# A Minibinder for a DUF3127 Protein, Side Chain by Side Chain

The target is a DUF3127 domain-containing protein from Flavobacteriales. Its binding site lies mostly on strands, where aromatic side chains sit among polar and charged ones.

Target sequence: MEVLGRVKVINPVQQVSASFKKRELVVTTEEQYPQHILIEFTQDKTDLLNNYNIGEQVKVSINLRGREWVNPQGETKYFNSIQGWRIEKVQAETPAAGAPQMPPMPPAAAFEPATNFNEEEHDDLPF

Starting minibinder, 71 residues: SARAKYVRAMREIFEEMGREVGAEEEARMFLREFERALEQYEDDEEEIERDAYMFYLAFAYIVEEVRRAQQ

Predicted structure:
């Protein structure tokens, strides 16, 4: 299962404990009504994000995980996570050649992706 | 083993988070359930890691609920 879109947020590695770490990625999908998809990476997979920047177009391979938990009162709760295990740059152009897509995206504008996309489609998505 | 590695990791997490809000019994329950869940996996570290994260999320939710109830 894959998520296609542009990198919106790359949070720093969060050390949950001495032996467990996670990292959050948000990808904005390139569809008529864009979705901001939180994808979570754990342990060694947190390093997969080291070579990516906000504004890059990516394809993220994910596992959709879910668990049910029954509390002492007999109520059932459900938990979902979108867990990333691979990320790759979209190969319609060569990334090493300074692809004309969405450059340059300064770090300070990471929270304002729409300002880099003057050519708005129907709903403020940069593509 | 991958099981022993992740049981230790989750014990550390559940005990610390549970202690912070007085949910030590819930922490013990979650650790037991996690250990039982790992019995269905061979030593498949990828599956164990993925499931460990789900238990972490569920316990984090419990800790939030306990904290809110204390107000």
């Amino acid at each position: 299962m894959e998520v296609l879109g542009r990198v919106k947020v790359i949070n720093p590695v969060q050390q949950v404990s001495a032996s467990f770490k996670k990292r959050e990625l948000v990808v904005t999908t390139e569809e008529q009504y864009p979705q901001h998809i939180l994808i979570e990476f754990t342990q060694d997979k947190t390093d997969l994000l080291n070579n990516y920047n906000i504004g890059e177009q990516v394809k993220v391979s994910i596992n959709l995980r879910g668990r049910e938990w029954v509390n002492p009162q007999g109520e059932t709760k459900y938990f979902n996570s979108i867990q990333g295990w691979r990320i790759e740059k979209v190969q319609a152009e060569t990334p090493a050649a300074g692809a004309p897509q969405m450059p340059p995206m300064p770090p300070a504008a990471a929270f304002e992706p729409a300002t880099n996309f003057n050519e708005e489609e129907h709903d403020d998505l940069p593509f | 083993s991958a099981r022993a590695k992740y049981v230790r990791a989750m014990r550390e997490i559940f005990e610390e988070m549970g202690r912070e809000v007085g949910a030590e019994e819930e922490a013990r329950m979650f650790l037991r359930e996690f250990e039982r869940a790992l019995e269905q996996y061979e030593d498949d570290e990828e599956e164990i890691e993925r499931d460990a994260y789900m238990f972490y999320l569920a316990f984090a939710y419990i800790v939030e609920e306990v904290r809110r109830a204390q107000q």

Every structure and outcome here is computed, and none comes from a laboratory measurement.

At the start, the binder's helix 1 lies against target V16 and F20, helix 2 reaches target W69, and helix 3 crosses the site from target K45 to W69. Each step makes one or two substitutions in the running best, which at first is the starting design. Substituted positions always belong to the binder.

## Helix 3 and its neighbours

Should we expect Y to Q at position 6, with D to E at position 51, to leave binding intact or change it?

Prediction: Change it, much for the worse. Binder Y6, on helix 1, rests against target F20 and hydrogen-bonds to target Q43, while binder D51 forms a salt bridge with target R67. Glutamine gives up the ring and glutamate lengthens the acid, but the variant cannot be placed reliably, and either could be responsible.

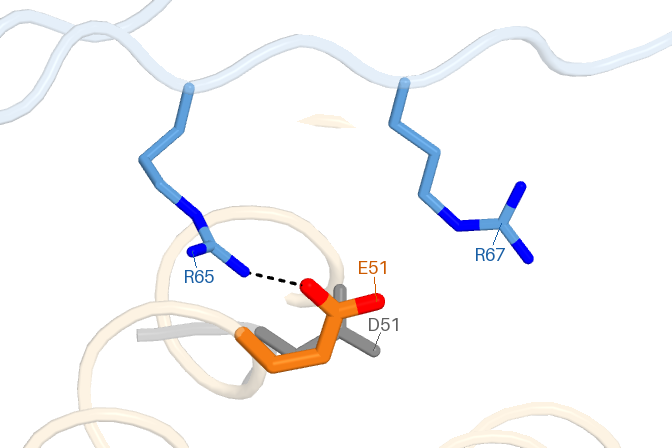
D to E at position 51 beside target R65 and R67, with the old side chain gray, the new one orange and target residues blue. In every panel, a dashed line is a polar contact in that particular model; the text follows the consensus of the predictions, so the two can differ.

Does Y to E at position 56 tighten or loosen the modelled complex?

Prediction: It loosens it greatly. Binder Y56 covers target V16, and with glutamate no dependable arrangement emerges. A charged group is probably a poor partner for valine's nonpolar surface.

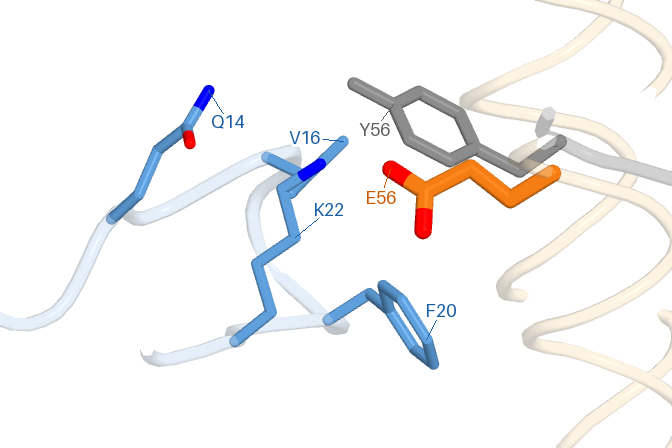
Y to E at position 56, with target Q14, V16, F20 and K22.

Is binding increased, decreased or unchanged by E to Y at position 49 plus I to L at position 62?

Prediction: Sharply decreased. Binder E49 hydrogen-bonds to target T42, lies against Q43 and pairs with K45; binder I62 meets target W69. The variant's placement is uncertain, and this step alone cannot divide the blame.

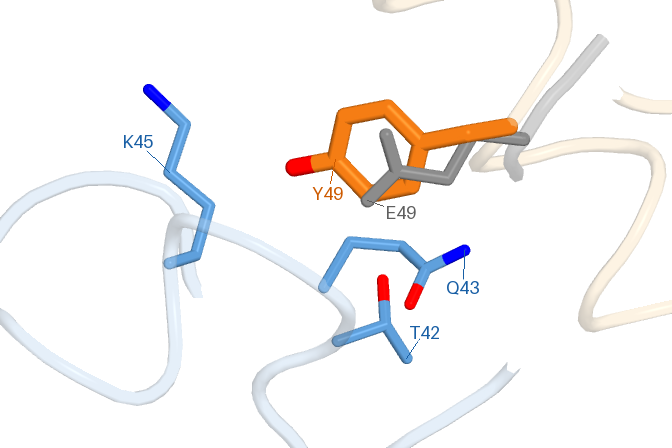
E to Y at position 49, with target T42, Q43 and K45.

How does E to Y at position 49, by itself, stack up against the running best?

Prediction: Far behind it. Again no trustworthy complex forms, so this substitution is sufficient for a large loss. Tyrosine cannot replace the salt bridge to target K45, and its ring may fit this polar patch poorly.

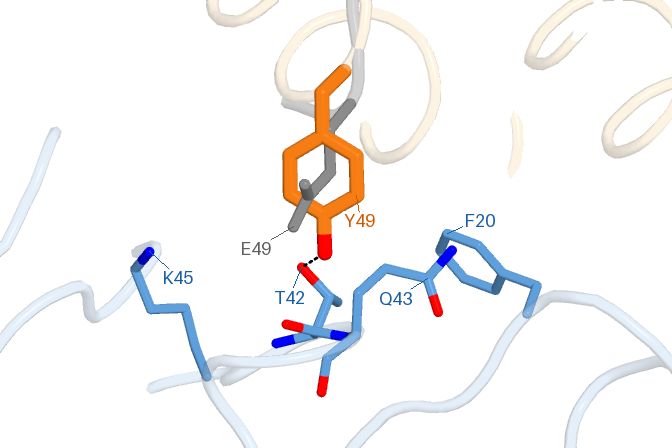
E to Y at position 49, with target F20, T42, Q43 and K45.

## Helix 1 and the loop beside target F20

Which way does affinity move with A to I at position 9 and I to L at position 62?

Prediction: Upward. Binder A9 only grazes target S17 and S19, whereas I9 settles against target F20; binder L62 keeps the contact with target W69. Binder E12 gains a hydrogen bond to the backbone of target S19, although binder M10 leaves target F20 and binder I13 leaves target S17. Better cover for the phenylalanine is a plausible cause, but neither substitution is tested alone. Both are carried forward in the new running best.

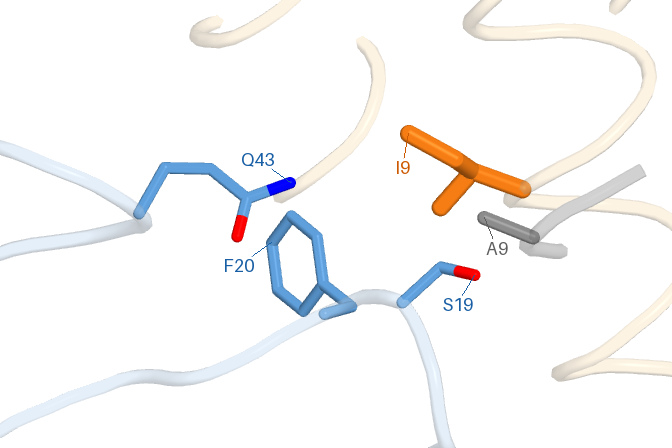
A to I at position 9, with target S19, F20 and Q43.

Will E to K at position 12 leave binding as it is, or change it?

Prediction: Change it, for the worse. Binder E12 hydrogen-bonds to target S17 and S19 and touches A18. Lysine finds no lasting partner, and binder I13 loses target V16. The loop seems to suit a hydrogen-bond acceptor, which lysine's side chain is not.

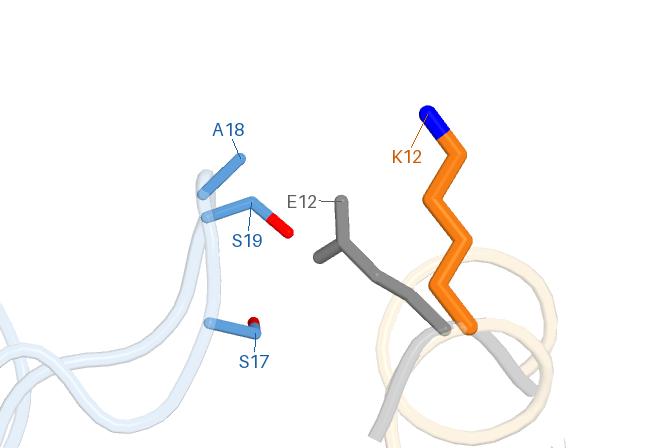
E to K at position 12, with target S17, A18 and S19.

## The central strands and their flanks

Is the modelled complex tighter or looser with Y to S at position 53?

Prediction: Much looser. Binder Y53 nestles among target F20, T42, S81 and Q83 and hydrogen-bonds to target K22 and E40. Serine scarcely reaches this surface, probably leaving a gap, and binder E12 loses hydrogen bonds at the loop. A new salt bridge from binder D51 to target R65 does not compensate.

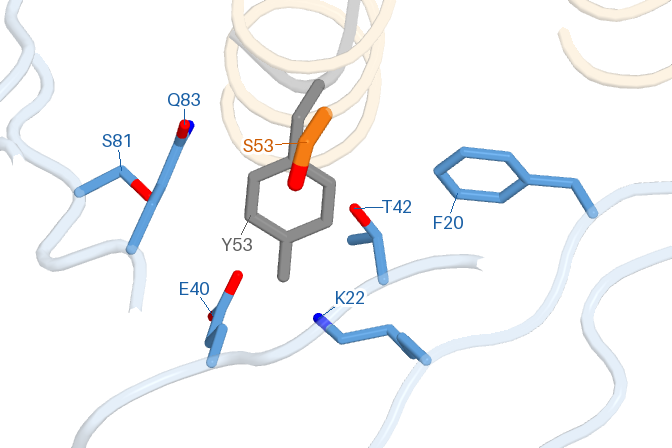
Y to S at position 53, with target F20, K22, E40, T42, S81 and Q83.

Do Y to W at position 56 and L to M at position 57 increase binding, decrease it or leave it unchanged?

Prediction: They decrease it greatly. Binder W56 keeps target V16 and adds K22, while binder M57, like the leucine, only skims target F79, N80 and S81. These local contacts do not explain the loss. Elsewhere, binder E12 loses hydrogen bonds at the loop and binder Y53 loses target Q83, which may reflect a disturbed fit.

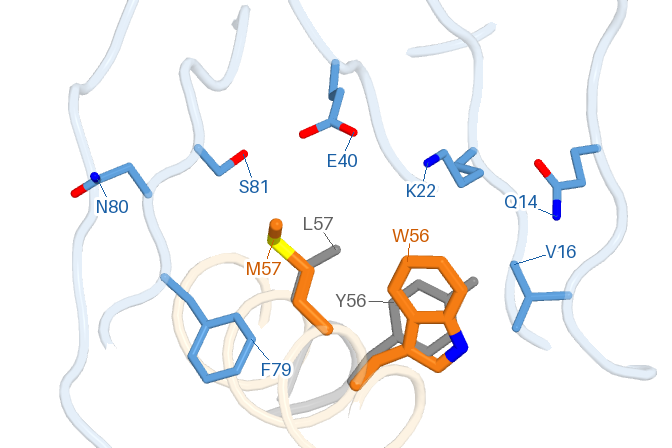
Y to W at position 56 and L to M at position 57, with target V16, K22, F79, N80 and S81.

Where does E to W at position 12, with A to W at position 58, stand against the running best?

Prediction: Far behind it. Binder W12 touches target S17 without the glutamate's hydrogen bonds. Binder A58 already meets target W69 and F79; tryptophan adds target R67, but the binder shifts, its Y53 losing target S81 and its Y61 losing target K77. Lost bonds, added bulk or both could be the cause.

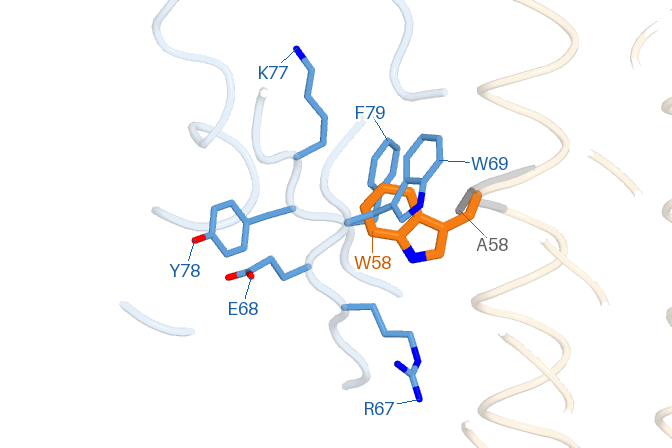
A to W at position 58, with the old binder overlaid on the new pose, near target R67, W69, K77 and F79.

In which direction do R to Y at position 50 and Y to D at position 61 move affinity?

Prediction: Neither; it stays about the same. Binder R50 lies along target N63, R65 and Q83, close to the like charge of R65. Tyrosine removes that repulsion, hydrogen-bonds to target N63 and keeps the backbone bond to Q83. Binder Y61 contacts target W69, K77 and F79; aspartate gives up W69 but forms a salt bridge with K77, as does binder E65. Gains and losses may cancel, and neither substitution is kept.

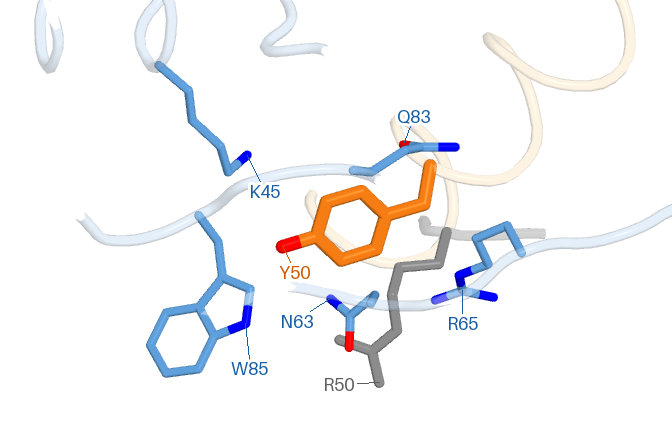
R to Y at position 50, with target K45, N63, R65 and Q83.

Should we expect binding to stay intact or change with E to R at position 12 and E to L at position 46?

Prediction: It changes for the worse. Binder R12 merely brushes target A18 in place of the loop hydrogen bonds, and binder L46 cannot keep the salt bridge to target K45. Each substitution removes an acid from a suitable partner, so both may contribute.

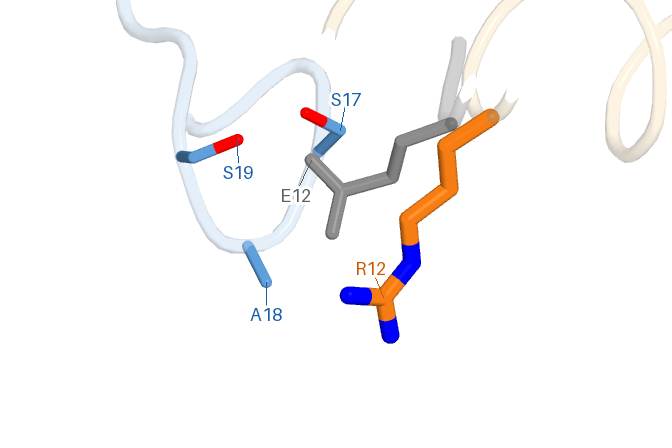
E to R at position 12, with target S17, A18 and S19.

Does Y to N at position 53 tighten or loosen the computed complex?

Prediction: It loosens it severely. Binder N53 still hydrogen-bonds to target K22 and E40 and touches T42, but lacks the ring's contacts with target F20, S81 and Q83. Binder E12 also loses part of its hold on the loop. Hydrogen bonds alone apparently cannot stand in for the tyrosine.

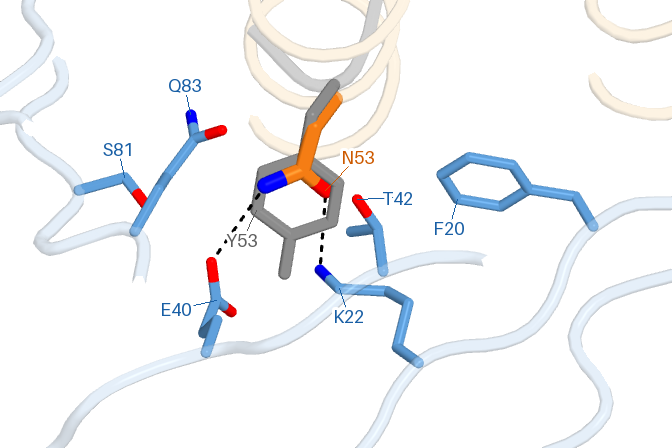
Y to N at position 53, with target F20, K22, E40, T42, S81 and Q83.

Would you class binding after R to G at position 50 as increased, decreased or unchanged?

Prediction: Increased. Binder G50 keeps the backbone hydrogen bond to target Q83 while shedding the arginine's other contacts and its like-charge approach to target R65. Binder E49 now sits against target T42, though binder Y53 loses target Q83. Glycine usually destabilizes a helix, but relief from repulsion or crowding may outweigh that here. This variant becomes the running best.

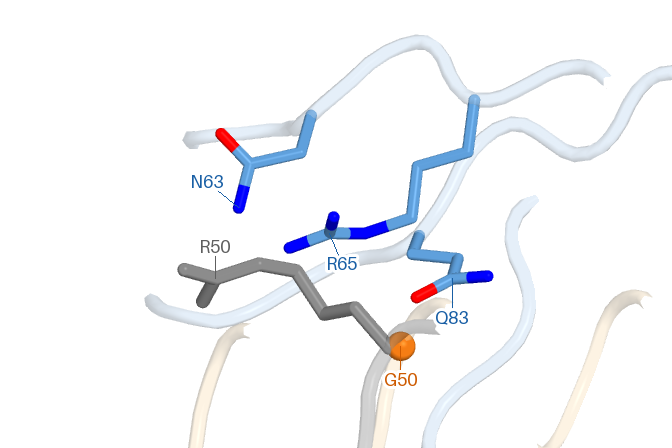
R to G at position 50, with target N63, R65 and Q83.

## Across the site, from target F20 to W69

How does the variant with I to M at position 9 and A to L at position 58 compare with the running best?

Prediction: It falls behind. Binder M9 meets target S19 instead of F20, and binder E12 loses target S17 and A18. Binder L58 keeps target W69 and F79 and adds R67. The disturbance at the loop may be to blame, but so may the extra bulk at position 58.

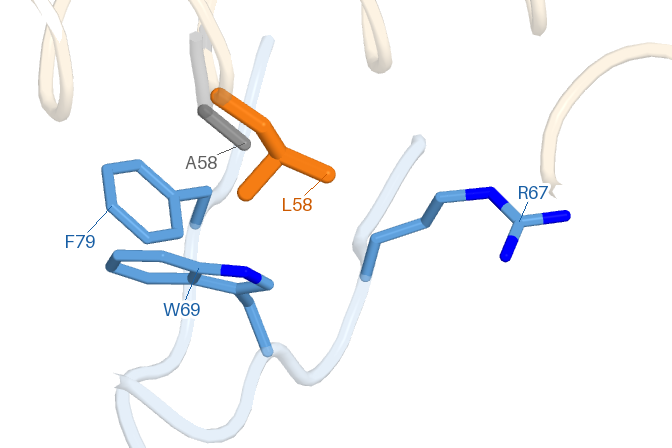
A to L at position 58, with target R67, W69 and F79.

Where does affinity go with G to D at position 50?

Prediction: Downward. Binder D50 keeps the backbone bond to target Q83 and adds a salt bridge to target R65, yet binder E49 loses its close fit against target T42. Since even a complementary charge trails glycine, room for the helix to approach may matter more than charge here.

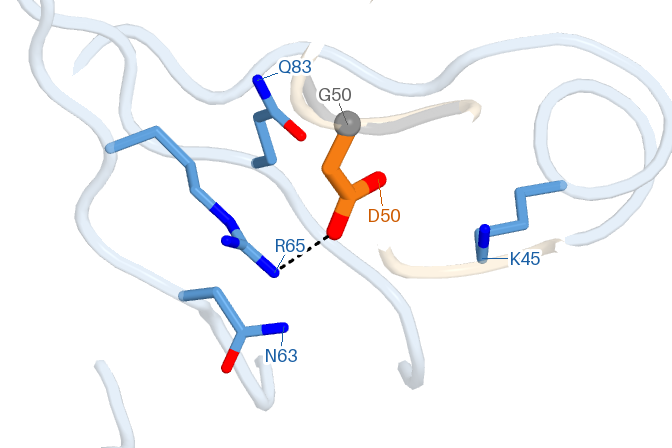
G to D at position 50, with target K45, N63, R65 and Q83.

Does I to S at position 9 preserve binding or alter it?

Prediction: It alters it, for the worse. Binder S9 trades contact with target F20 for a hydrogen bond to target S19. The binder shifts, bringing its M10 onto target F20 and taking its E12 off target S17 and A18. Isoleucine probably helps seat helix 1 so that the glutamate can engage the loop.

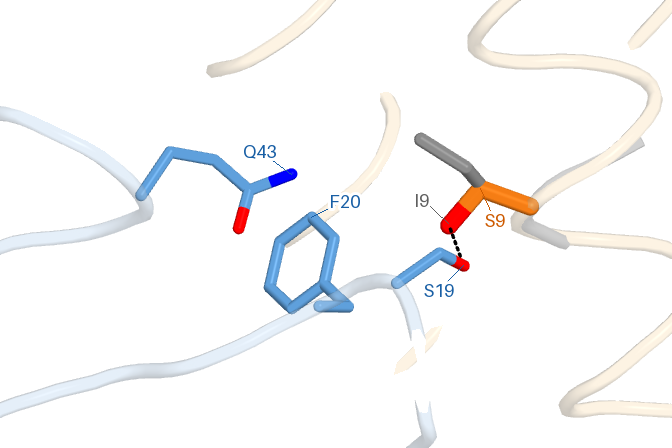
I to S at position 9, with target S19, F20 and Q43.

Will Y to I at position 61 tighten or loosen the modelled complex?

Prediction: It loosens it. Binder Y61 spans target W69, K77 and F79, whereas isoleucine reaches only F79. Being nonpolar seems insufficient without the ring's breadth.

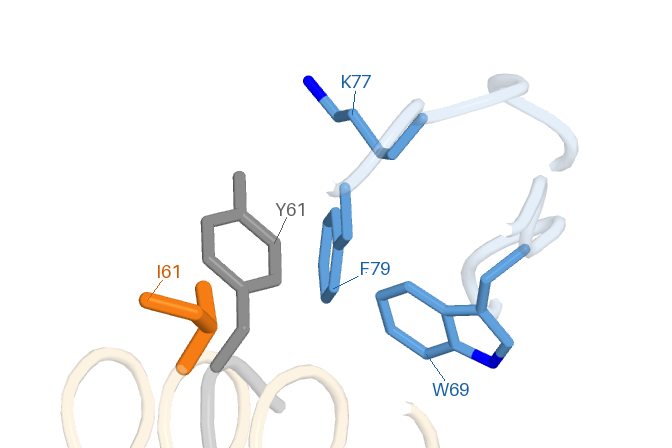
Y to I at position 61, with target W69, K77 and F79.

With E to K at position 47 and Y to V at position 61, is binding increased, decreased or unchanged?

Prediction: Decreased. Binder K47 replaces a salt bridge to target R65 with a like charge that hardly makes contact, and binder V61 retains only target F79. Binder E46 also loses its bridge to target K45. Either substitution could account for the decline.

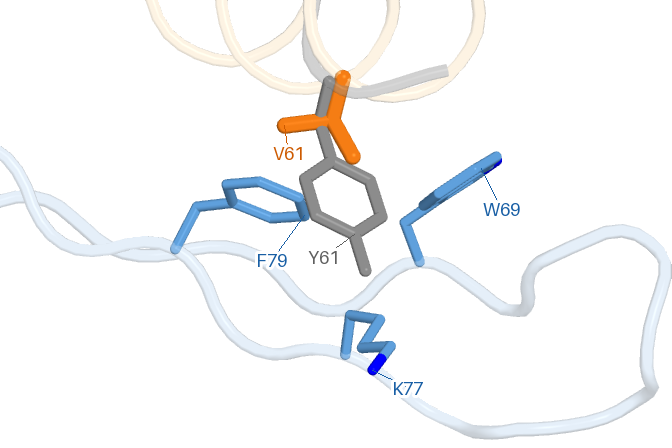
Y to V at position 61, with target W69, K77 and F79.

How does Y to K at position 53 fare against the running best?

Prediction: It lands far behind. Binder K53 touches target T42 and Q83 but loses F20, S81 and the hydrogen bonds to K22 and E40. Binder Y6 also comes away from target F20. Like serine and asparagine, lysine apparently cannot match a broad ring with a polar tip.

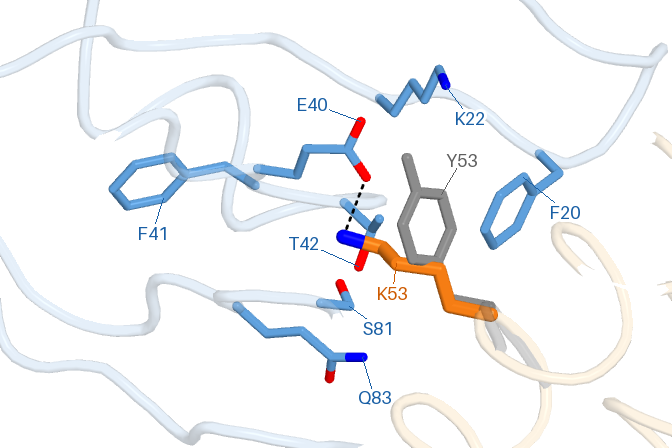
Y to K at position 53, with target F20, K22, E40, T42, S81 and Q83.

## The whole interface

The overall best carries A to I at position 9, R to G at position 50 and I to L at position 62. It is predicted to bind far better than the starting design, with a confidently modelled interface.

Final sequence: SARAKYVRIMREIFEEMGREVGAEEEARMFLREFERALEQYEDDEEEIEGDAYMFYLAFAYLVEEVRRAQQ

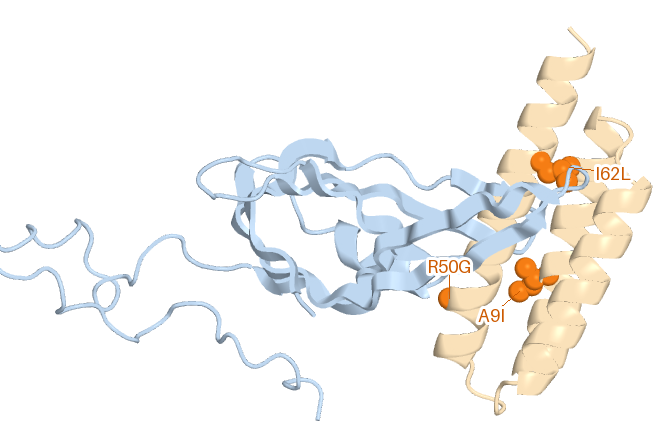
The final complex, with the target pale blue, the binder pale orange and side chains that differ from the start as orange spheres.

What, then, does this target want? The predictions most strongly favor tyrosine at binder position 53, filling the centre and bonding to target K22 and E40; glutamate at 49, facing target T42 and K45; and tyrosine at 56, over target V16. Every single substitution tried at these positions brings a large predicted loss.

On helix 1, they favor isoleucine at 9 against target F20 and glutamate at 12 to accept hydrogen bonds from the loop. On helix 3, they favor glycine at 50, where the backbone bonds to target Q83, and tyrosine at 61 over isoleucine, although aspartate there holds level when paired with tyrosine at 50.

Support for binder Y6, the small A58, L62 and the acids at 46, 47 and 51, which face target K45, R65 and R67, comes only from paired substitutions. Binder M54 makes broad contact with the strands but is never varied.

The predictions argue against replacing the binder's interface acids with bases, stripping the ring from position 53, placing an acid over target V16, and, more tentatively, enlarging position 58. They also caution against assuming that an added contact is a gain, since at position 50 they prefer no side chain to a salt bridge.